Shaping a minibinder against thioredoxin domain-containing protein 9

The surface in question on thioredoxin domain-containing protein 9, an animal protein, is made of two helical stretches and a nearby loop. It mixes oily side chains with charged ones of both signs. The binder is a 63-residue miniprotein with three helices.

The target sequence: MEDDELQVLERKRAAALKKHMKKKEEMLQQGHGVYTELSNEKEFFEVTKQSANVICHFYRSSTMRCSIVDKHLKDLAPKHIETKFCKINAEKSFFLVQRLNVRVLPTIVLIKDGKTVDYIIGFDDLGGVDDFSTEMMEWRIARANVINYSGDLSVPPGKSSRKSTNPLIRYKPKTIRGGNDDSDSD

The starting binder: NSESSESNRYVLDMMIDIVKDSGLPGAEYTIEALKKMFAAGASFDEMWEVFEDFEKKYKEANQ

Backbone model:
């Protein structure tokens, strides 16, 4: 009797695991799990067509802060196979930059179910410092509901264990259009 | 299923908004063409060709 009940439980666990693994394989076949570069605007549209959750970093090679973003997104992509993590060169994506109103680099565009749902513009939402943690980036992305997140969305991670020591006053530098324009703030 | 017609709708809406906001003469014809192609079940590649032609015209006008 105990062995029969245990056998039923083991079958249920095995079936659930198999379904989970199949779903994982499908996402990997879509190219999730790896932080990739999109070569052009056509590939951006293809990704948004194929994936329900998309995180796209608009970057410029000459901007060091974009390299900081790359490092975090590269680490996060394999942890969140439910989401397509990618980047596109803002200098080669004029129409996307205009349509999405990308004025500050880096900007991360967050897309869910065929809708742009959020933007991460520069580092202001990441503590305003260059050395923010990967966990801080993960939390900020999770607020847009574009990744599975097990933490508390109301409390930024590492805030109690990491101090801002930047001696500069906290401000958003003025861009061509102003990165603190109401159309860019969320 | 996120790769379905819902995802094609997002692409269509993005293309239309870009064309609409461009200010180019004749933008409405491009928008109409994209909408008709989408309704007829045109592939992404077919819609992309129409949009790419618009992109070329826009870049020429804004150089």
């Amino acid at each position: 009797m105990e062995d029969d009940e245990l056998q039923v439980l083991e079958r249920k666990r095995a079936a659930a695991l198999k379904k989970h693994m199949k779903k994982k394989e499908e996402m990997l076949q879509q190219g999730h799990g790896v932080y990739t570069e999109l070569s052009n605007e056509k590939e951006f549209f293809e990704v948004t067509k194929q994936s329900a959750n998309v995180i796209c970093h608009f970057y410029r090679s000459s901007t060091m802060r974009c390299s900081i973003v790359d490092k975090h997104l590269k680490d996060l992509a394999p942890k969140h196979i439910e989401t397509k993590f990618c980047k596109i060169n803002a200098e080669k994506s004029f129409f996307l930059v205009q349509r999405l109103n990308v004025r500050v680099l880096p900007t991360i565009v967050l897309i869910k179910d065929g809708k742009t749902v959020d933007y991460i513009i520069g580092f202001d939402d990441l503590g305003g410092v260059d050395d923010f943690s990967t966990e801080m980036m993960e939390w900020r992305i999770a607020r847009a509901n574009v990744i599975n997140y097990s933490g508390d969305l109301s409390v930024p991670p590492g805030k109690s264990s990491r101090k801002s020591t930047n001696p500069l006053i906290r401000y958003k530098p003025k861009t061509i259009r102003g990165g603190n324009d109401d159309s860019d703030s969320d | 299923n996120s790769e379905s017609s819902e995802s094609n709708r997002y692409v269509l809406d993005m293309m239309i908004d870009i064309v609409k906001d461009s200010g180019l003469p004749g933008a409405e014809y491009t928008i109409e063409a994209l909408k008709k192609m989408f309704a007829a079940g045109a592939s992404f590649d077919e819609m992309w060709e129409v949009f790419e032609d618009f992109e070329k015209k826009y870049k020429e006008a804004n150089q």

Every structure and outcome here is computed, and none has been confirmed by experiment. Each variant is made from the best design so far and compared with it. At first that is the starting binder, which has no reliable modelled position on the target.

With W48R, in the binder's third helix, the predicted affinity for the target falls. A large aromatic side chain gives way to a flexible, positive one, but neither version docks convincingly, so there are no trustworthy contacts to explain the drop. Trp48 stays.

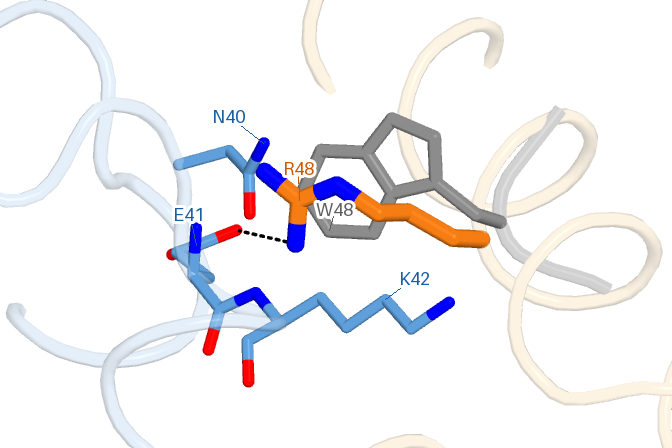
W48R near target Asn40, Glu41 and Lys42, with the old binder laid onto the new pose, the old side chain in gray, the new one in orange and target residues in blue. Each close-up shows one of several predicted models, with close polar atoms joined by dashes; the text counts only contacts that most of the models share.

E55Q, also in the third helix, greatly strengthens predicted binding. The binder now settles into a defined position, with Gln55 hydrogen bonding to target Glu41 and resting against target Phe95. Glutamine is about the size of glutamate but is neutral and can donate hydrogen bonds, so the likely explanation is that it removes a repulsion between two acids. This variant becomes the best design so far.

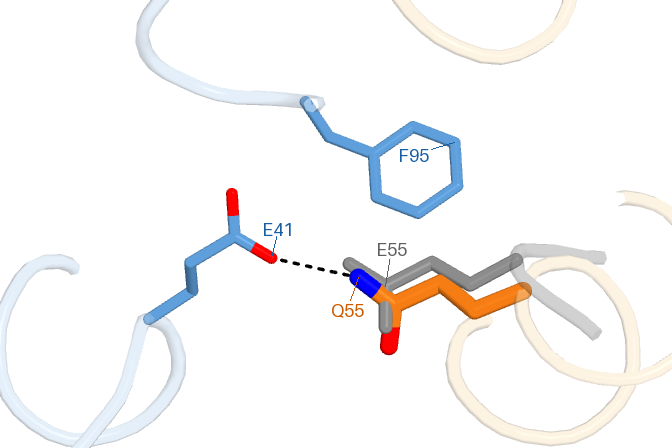
E55Q with target Glu41 and Phe95.

The predicted effect of E3D, in the loop at the binder's start, is neutral. Glu3 has no lasting contact with the target, whereas Asp3 forms a salt bridge with target Lys49, and binder Asn8 gains a hydrogen bond to the same lysine. Exposed polar pairings often yield little, because water already satisfies both partners. The mutation is not kept.

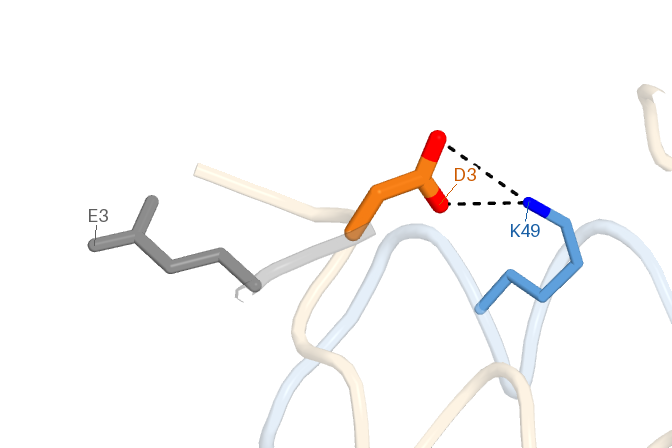
E3D with target Lys49, the old binder laid onto the new pose.

With Q55F, the modelled affinity falls sharply. Gln55 touches both Glu41 and Phe95 on the target, but with phenylalanine there the binder no longer docks reliably. A ring might seem a natural partner for Phe95, yet it is bulkier and offers Glu41 no hydrogen bond. Removing the negative charge is apparently not enough, and Gln55 remains.

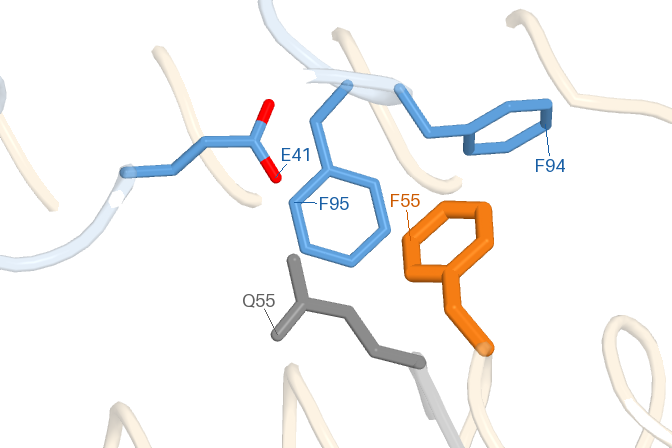
Q55F with target Glu41, Phe94 and Phe95.

I18D/W48Q, in the first and third helices, greatly weakens predicted binding. Beforehand, binder Ile18 lies against target Phe95 and Arg99, while Trp48 spreads over target Glu41, Lys42 and Phe45. Afterward, the binder has no dependable placement. Both mutations trade a hydrophobic contact for a polar side chain, so either or both could be responsible. Neither is carried forward.

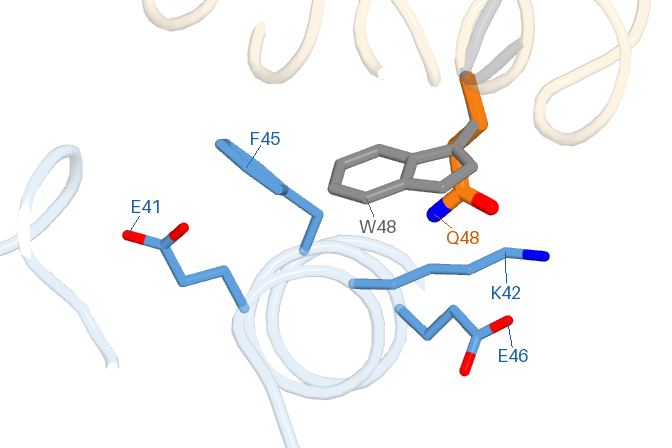
W48Q with target Glu41, Lys42, Phe45 and Glu46, the variant laid onto the earlier design's pose.

The computed effect of F51W, in the third helix, is a large reduction in binding. Binder Phe51 only grazes target Phe45, and the larger Trp51 lies against target Phe95 instead. The new contact looks attractive and does not explain the loss, though the extra bulk may disturb how the binder's helices sit together. Phe51 is retained.

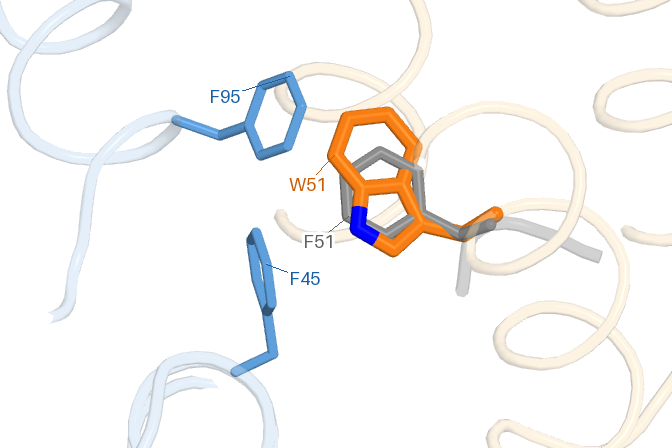
F51W with target Phe45 and Phe95.

With A39D, in the second helix, the predicted affinity rises. Neither alanine nor aspartate makes a steady contact with the target here. Binder Asn8 gains a hydrogen bond to target Lys49, but that bond also appears with E3D, to no benefit. The contacts therefore leave this gain unexplained. Asp39 joins Gln55 in the best design so far.

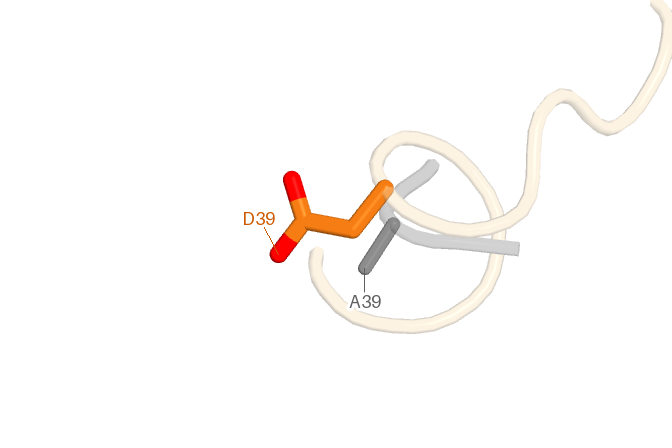
A39D, with no target residue close enough to be drawn.

S7K/M15Q, both in the first helix, greatly weakens modelled binding. Binder Ser7 sits against target Lys49, and Lys7 keeps that contact while also reaching target Asp113. Gln15 meets target Phe45, where Met15 had no steady contact. The variant thus puts a positive charge beside another and a polar amide against a ring, either of which could be costly. Both mutations are dropped.

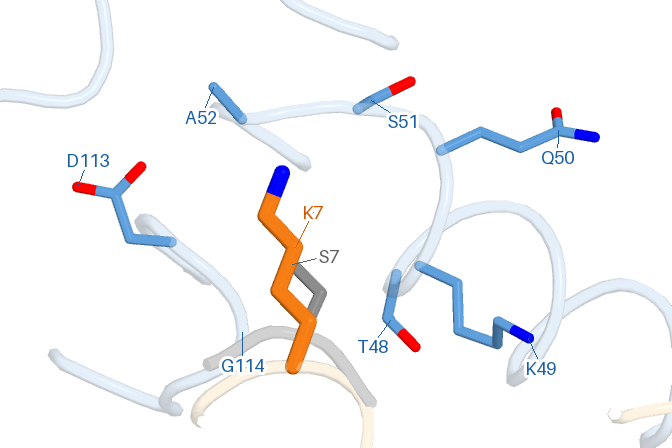
S7K with nearby target residues, including Lys49, Asp113 and Gly114.

The predicted effect of S7K on its own is a large reduction too. Like the serine it replaces, Lys7 lies against target Lys49. Repulsion or crowding could be the cause, although the contacts do not settle it. In this design the lysine is enough to produce a large loss, which leaves the effect of M15Q unknown. Ser7 stays.

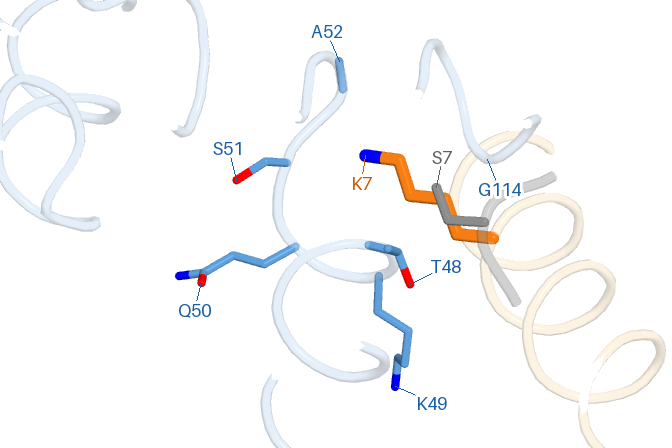
S7K with nearby target residues, including Thr48, Lys49 and Gln50.

With D21E, in the first helix, the computed affinity falls steeply. Binder Asp21 has no consistent target contact, and the longer Glu21 just brushes target Arg99. An acid approaching an arginine would ordinarily seem helpful, so the contacts give no account of this result. Asp21 is kept.

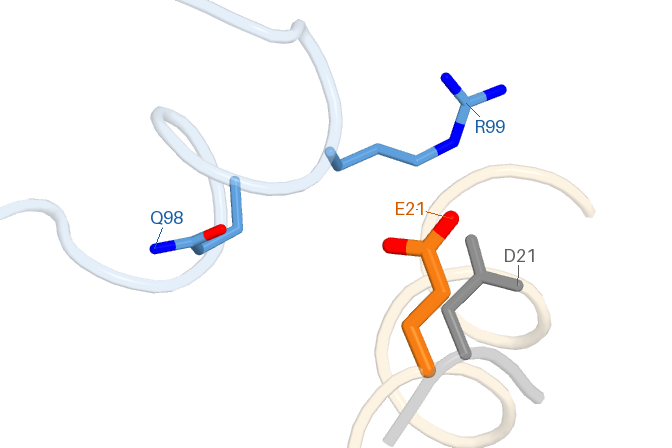
D21E with target Gln98 and Arg99.

S7K/Y10I, both in the first helix, strengthens predicted binding. Position 7 still touches target Lys49. Binder Tyr10 had lain across target Thr48, Ile111, Gly114 and Lys115 and hydrogen bonded to Thr116, whereas the smaller Ile10 touches only Gly114. Elsewhere, binder Met15 and Phe51 now press against target Phe45, and binder Met14 loses its contacts with target Arg99 and Leu100.

Since S7K alone is harmful, Y10I makes the difference when Lys7 is present, although it is never tried by itself. Perhaps removing the tyrosine ring lets the helix settle differently, closing more snugly around Phe45 and making the lysine tolerable. Both mutations enter the best design so far.

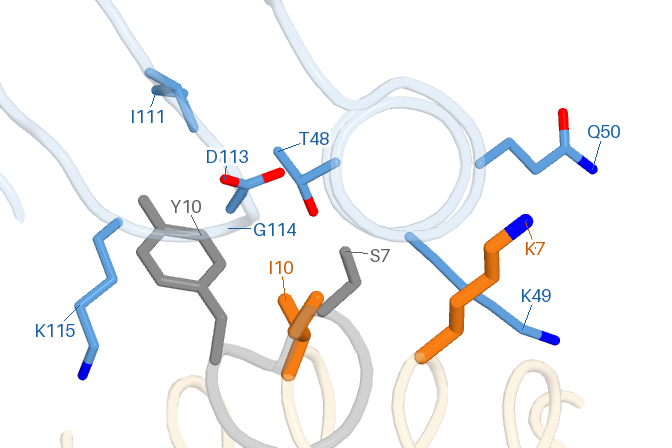
Y10I and S7K with nearby target residues, including Thr48, Lys49, Ile111 and Gly114.

The modelled effect of F54W, in the third helix, is an improvement. Binder Phe54 scarcely reaches target Phe95, while Trp54 makes full contact with it. Binder Lys59 also comes to rest on Phe95, and Asp21 gains a salt bridge with target Arg99. The broader ring plausibly fills a gap and steadies this end of the interface. The same substitution fared badly at position 51, so the value of added bulk seems to depend on where it goes. Trp54 is carried forward.

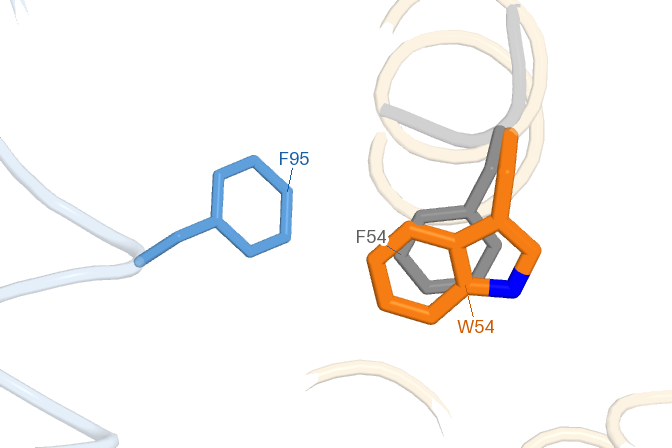
F54W with target Phe95.

With K7G, the predicted affinity stays about where it was. Lys7 leans on target Lys49, but Gly7 hardly touches it, and binder Asn8 loses its hydrogen bond to that residue. This suggests that neither the lysine side chain nor the hydrogen bond contributes much in this design. With nothing gained, Lys7 remains.

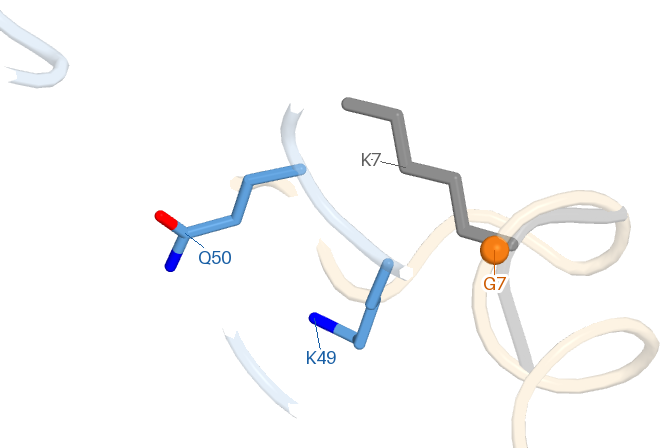
K7G with target Lys49 and Gln50.

D17E/K59M, in the first and third helices, leaves predicted binding essentially as it is. Binder Glu17 lies against target Arg99 and forms a salt bridge with it, just as Asp17 does. Met59 keeps the contact that Lys59 makes with target Phe95 and extends to Phe94. Both mutations seem to preserve the existing roles, though opposing effects could be cancelling. Neither is adopted.

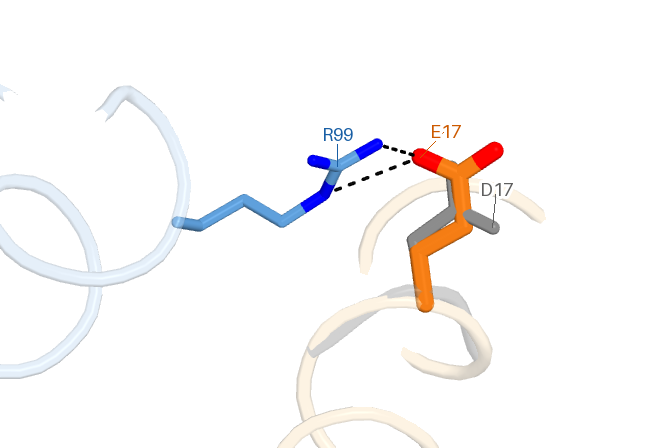
D17E with target Arg99.

The computed effect of I18Y, in the first helix, is a large reduction in binding. Binder Ile18 fits against target Phe95 and Arg99, and with tyrosine in its place the binder has no convincing position. The long, rigid ring is probably too large for that space. Together with the earlier variant containing I18D, this is consistent with a preference for a compact hydrophobic side chain. Ile18 stays.

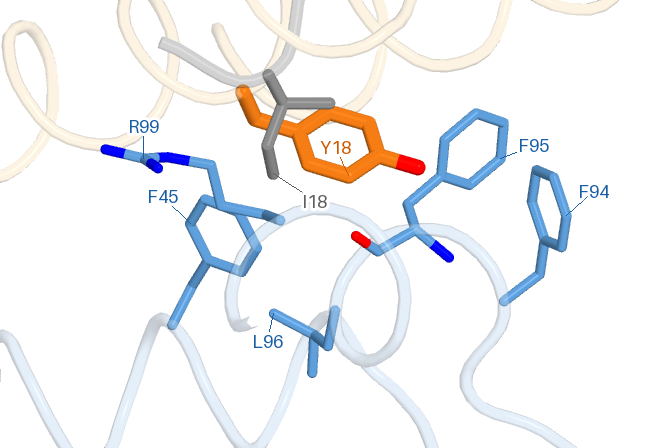
I18Y with target Phe45, Phe94, Phe95, Leu96 and Arg99, the variant laid onto the earlier design's pose.

With M14A, also in the first helix, the predicted affinity falls sharply. Binder Met14 reaches target Phe44 and Phe45, while alanine touches only Phe45. The loss spreads, as binder Val11 and Met15 come away from Phe45 and Asp17 no longer lies snugly against Arg99. Methionine's long, flexible side chain appears to anchor the helix among the target's rings, and it is kept.

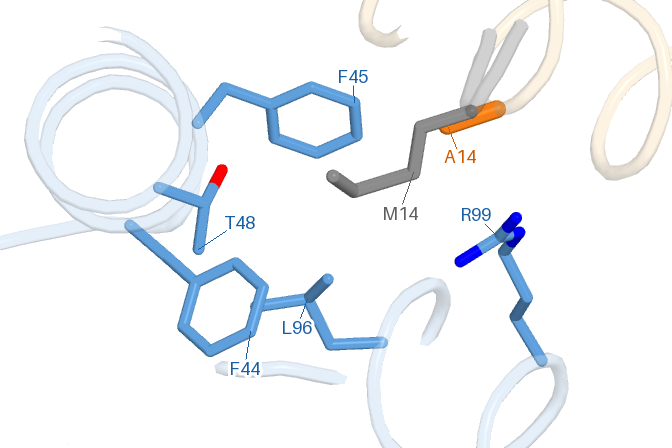
M14A with target Phe44, Phe45, Thr48, Leu96 and Arg99.

The best design overall is the one obtained with F54W, and it carries S7K/Y10I/A39D/F54W/E55Q. It is predicted to bind far better than the starting design, and its interface is modelled with confidence.

Its sequence: NSESSEKNRIVLDMMIDIVKDSGLPGAEYTIEALKKMFDAGASFDEMWEVFEDWQKKYKEANQ

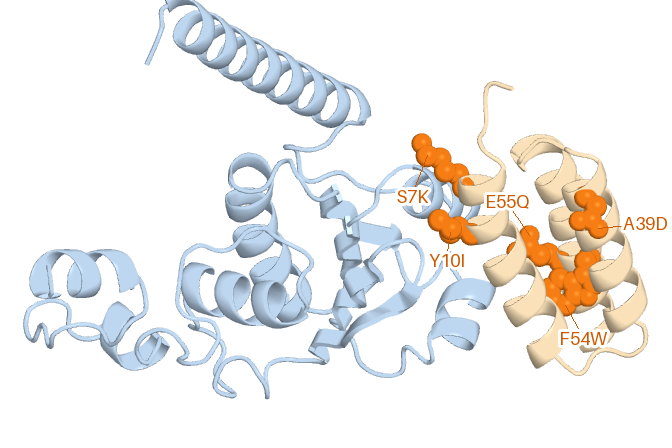
The whole final complex, with the target in pale blue, the binder in pale orange and the side chains that differ from the start as orange spheres.

The predictions favor a binder whose first and third helices cover the target's Phe45 and Phe95 with well-fitted, largely hydrophobic side chains. Binder Val11, Met14, Met15, Phe44, Trp48 and Phe51 surround Phe45, while Ile18, Trp54, Gln55, Tyr58 and Lys59 gather around Phe95. The clearest preferences are a long hydrophobic side chain at 14, a compact one at 18, phenylalanine over tryptophan at 51 and the reverse at 54. Position 55 favors a neutral amide over an acid or a ring, although its hydrogen bond to target Glu41 is not seen in the final model. Trp48 is worth keeping, since both variants that replace it fare worse.

Around the rim, binder Asp17 and Asp21 pair with target Arg99, and binder Asp45 with target Lys42. The predictions favor aspartate over glutamate at 21 and, for unclear reasons, aspartate over alanine at 39. They favor isoleucine at 10 when lysine is at 7, and disfavor that lysine alongside Tyr10. Extra polar contacts with target Lys49 appear to add little. The main things to avoid are shrinking Met14, enlarging Ile18 or Phe51, and facing target Glu41 with an acid at position 55.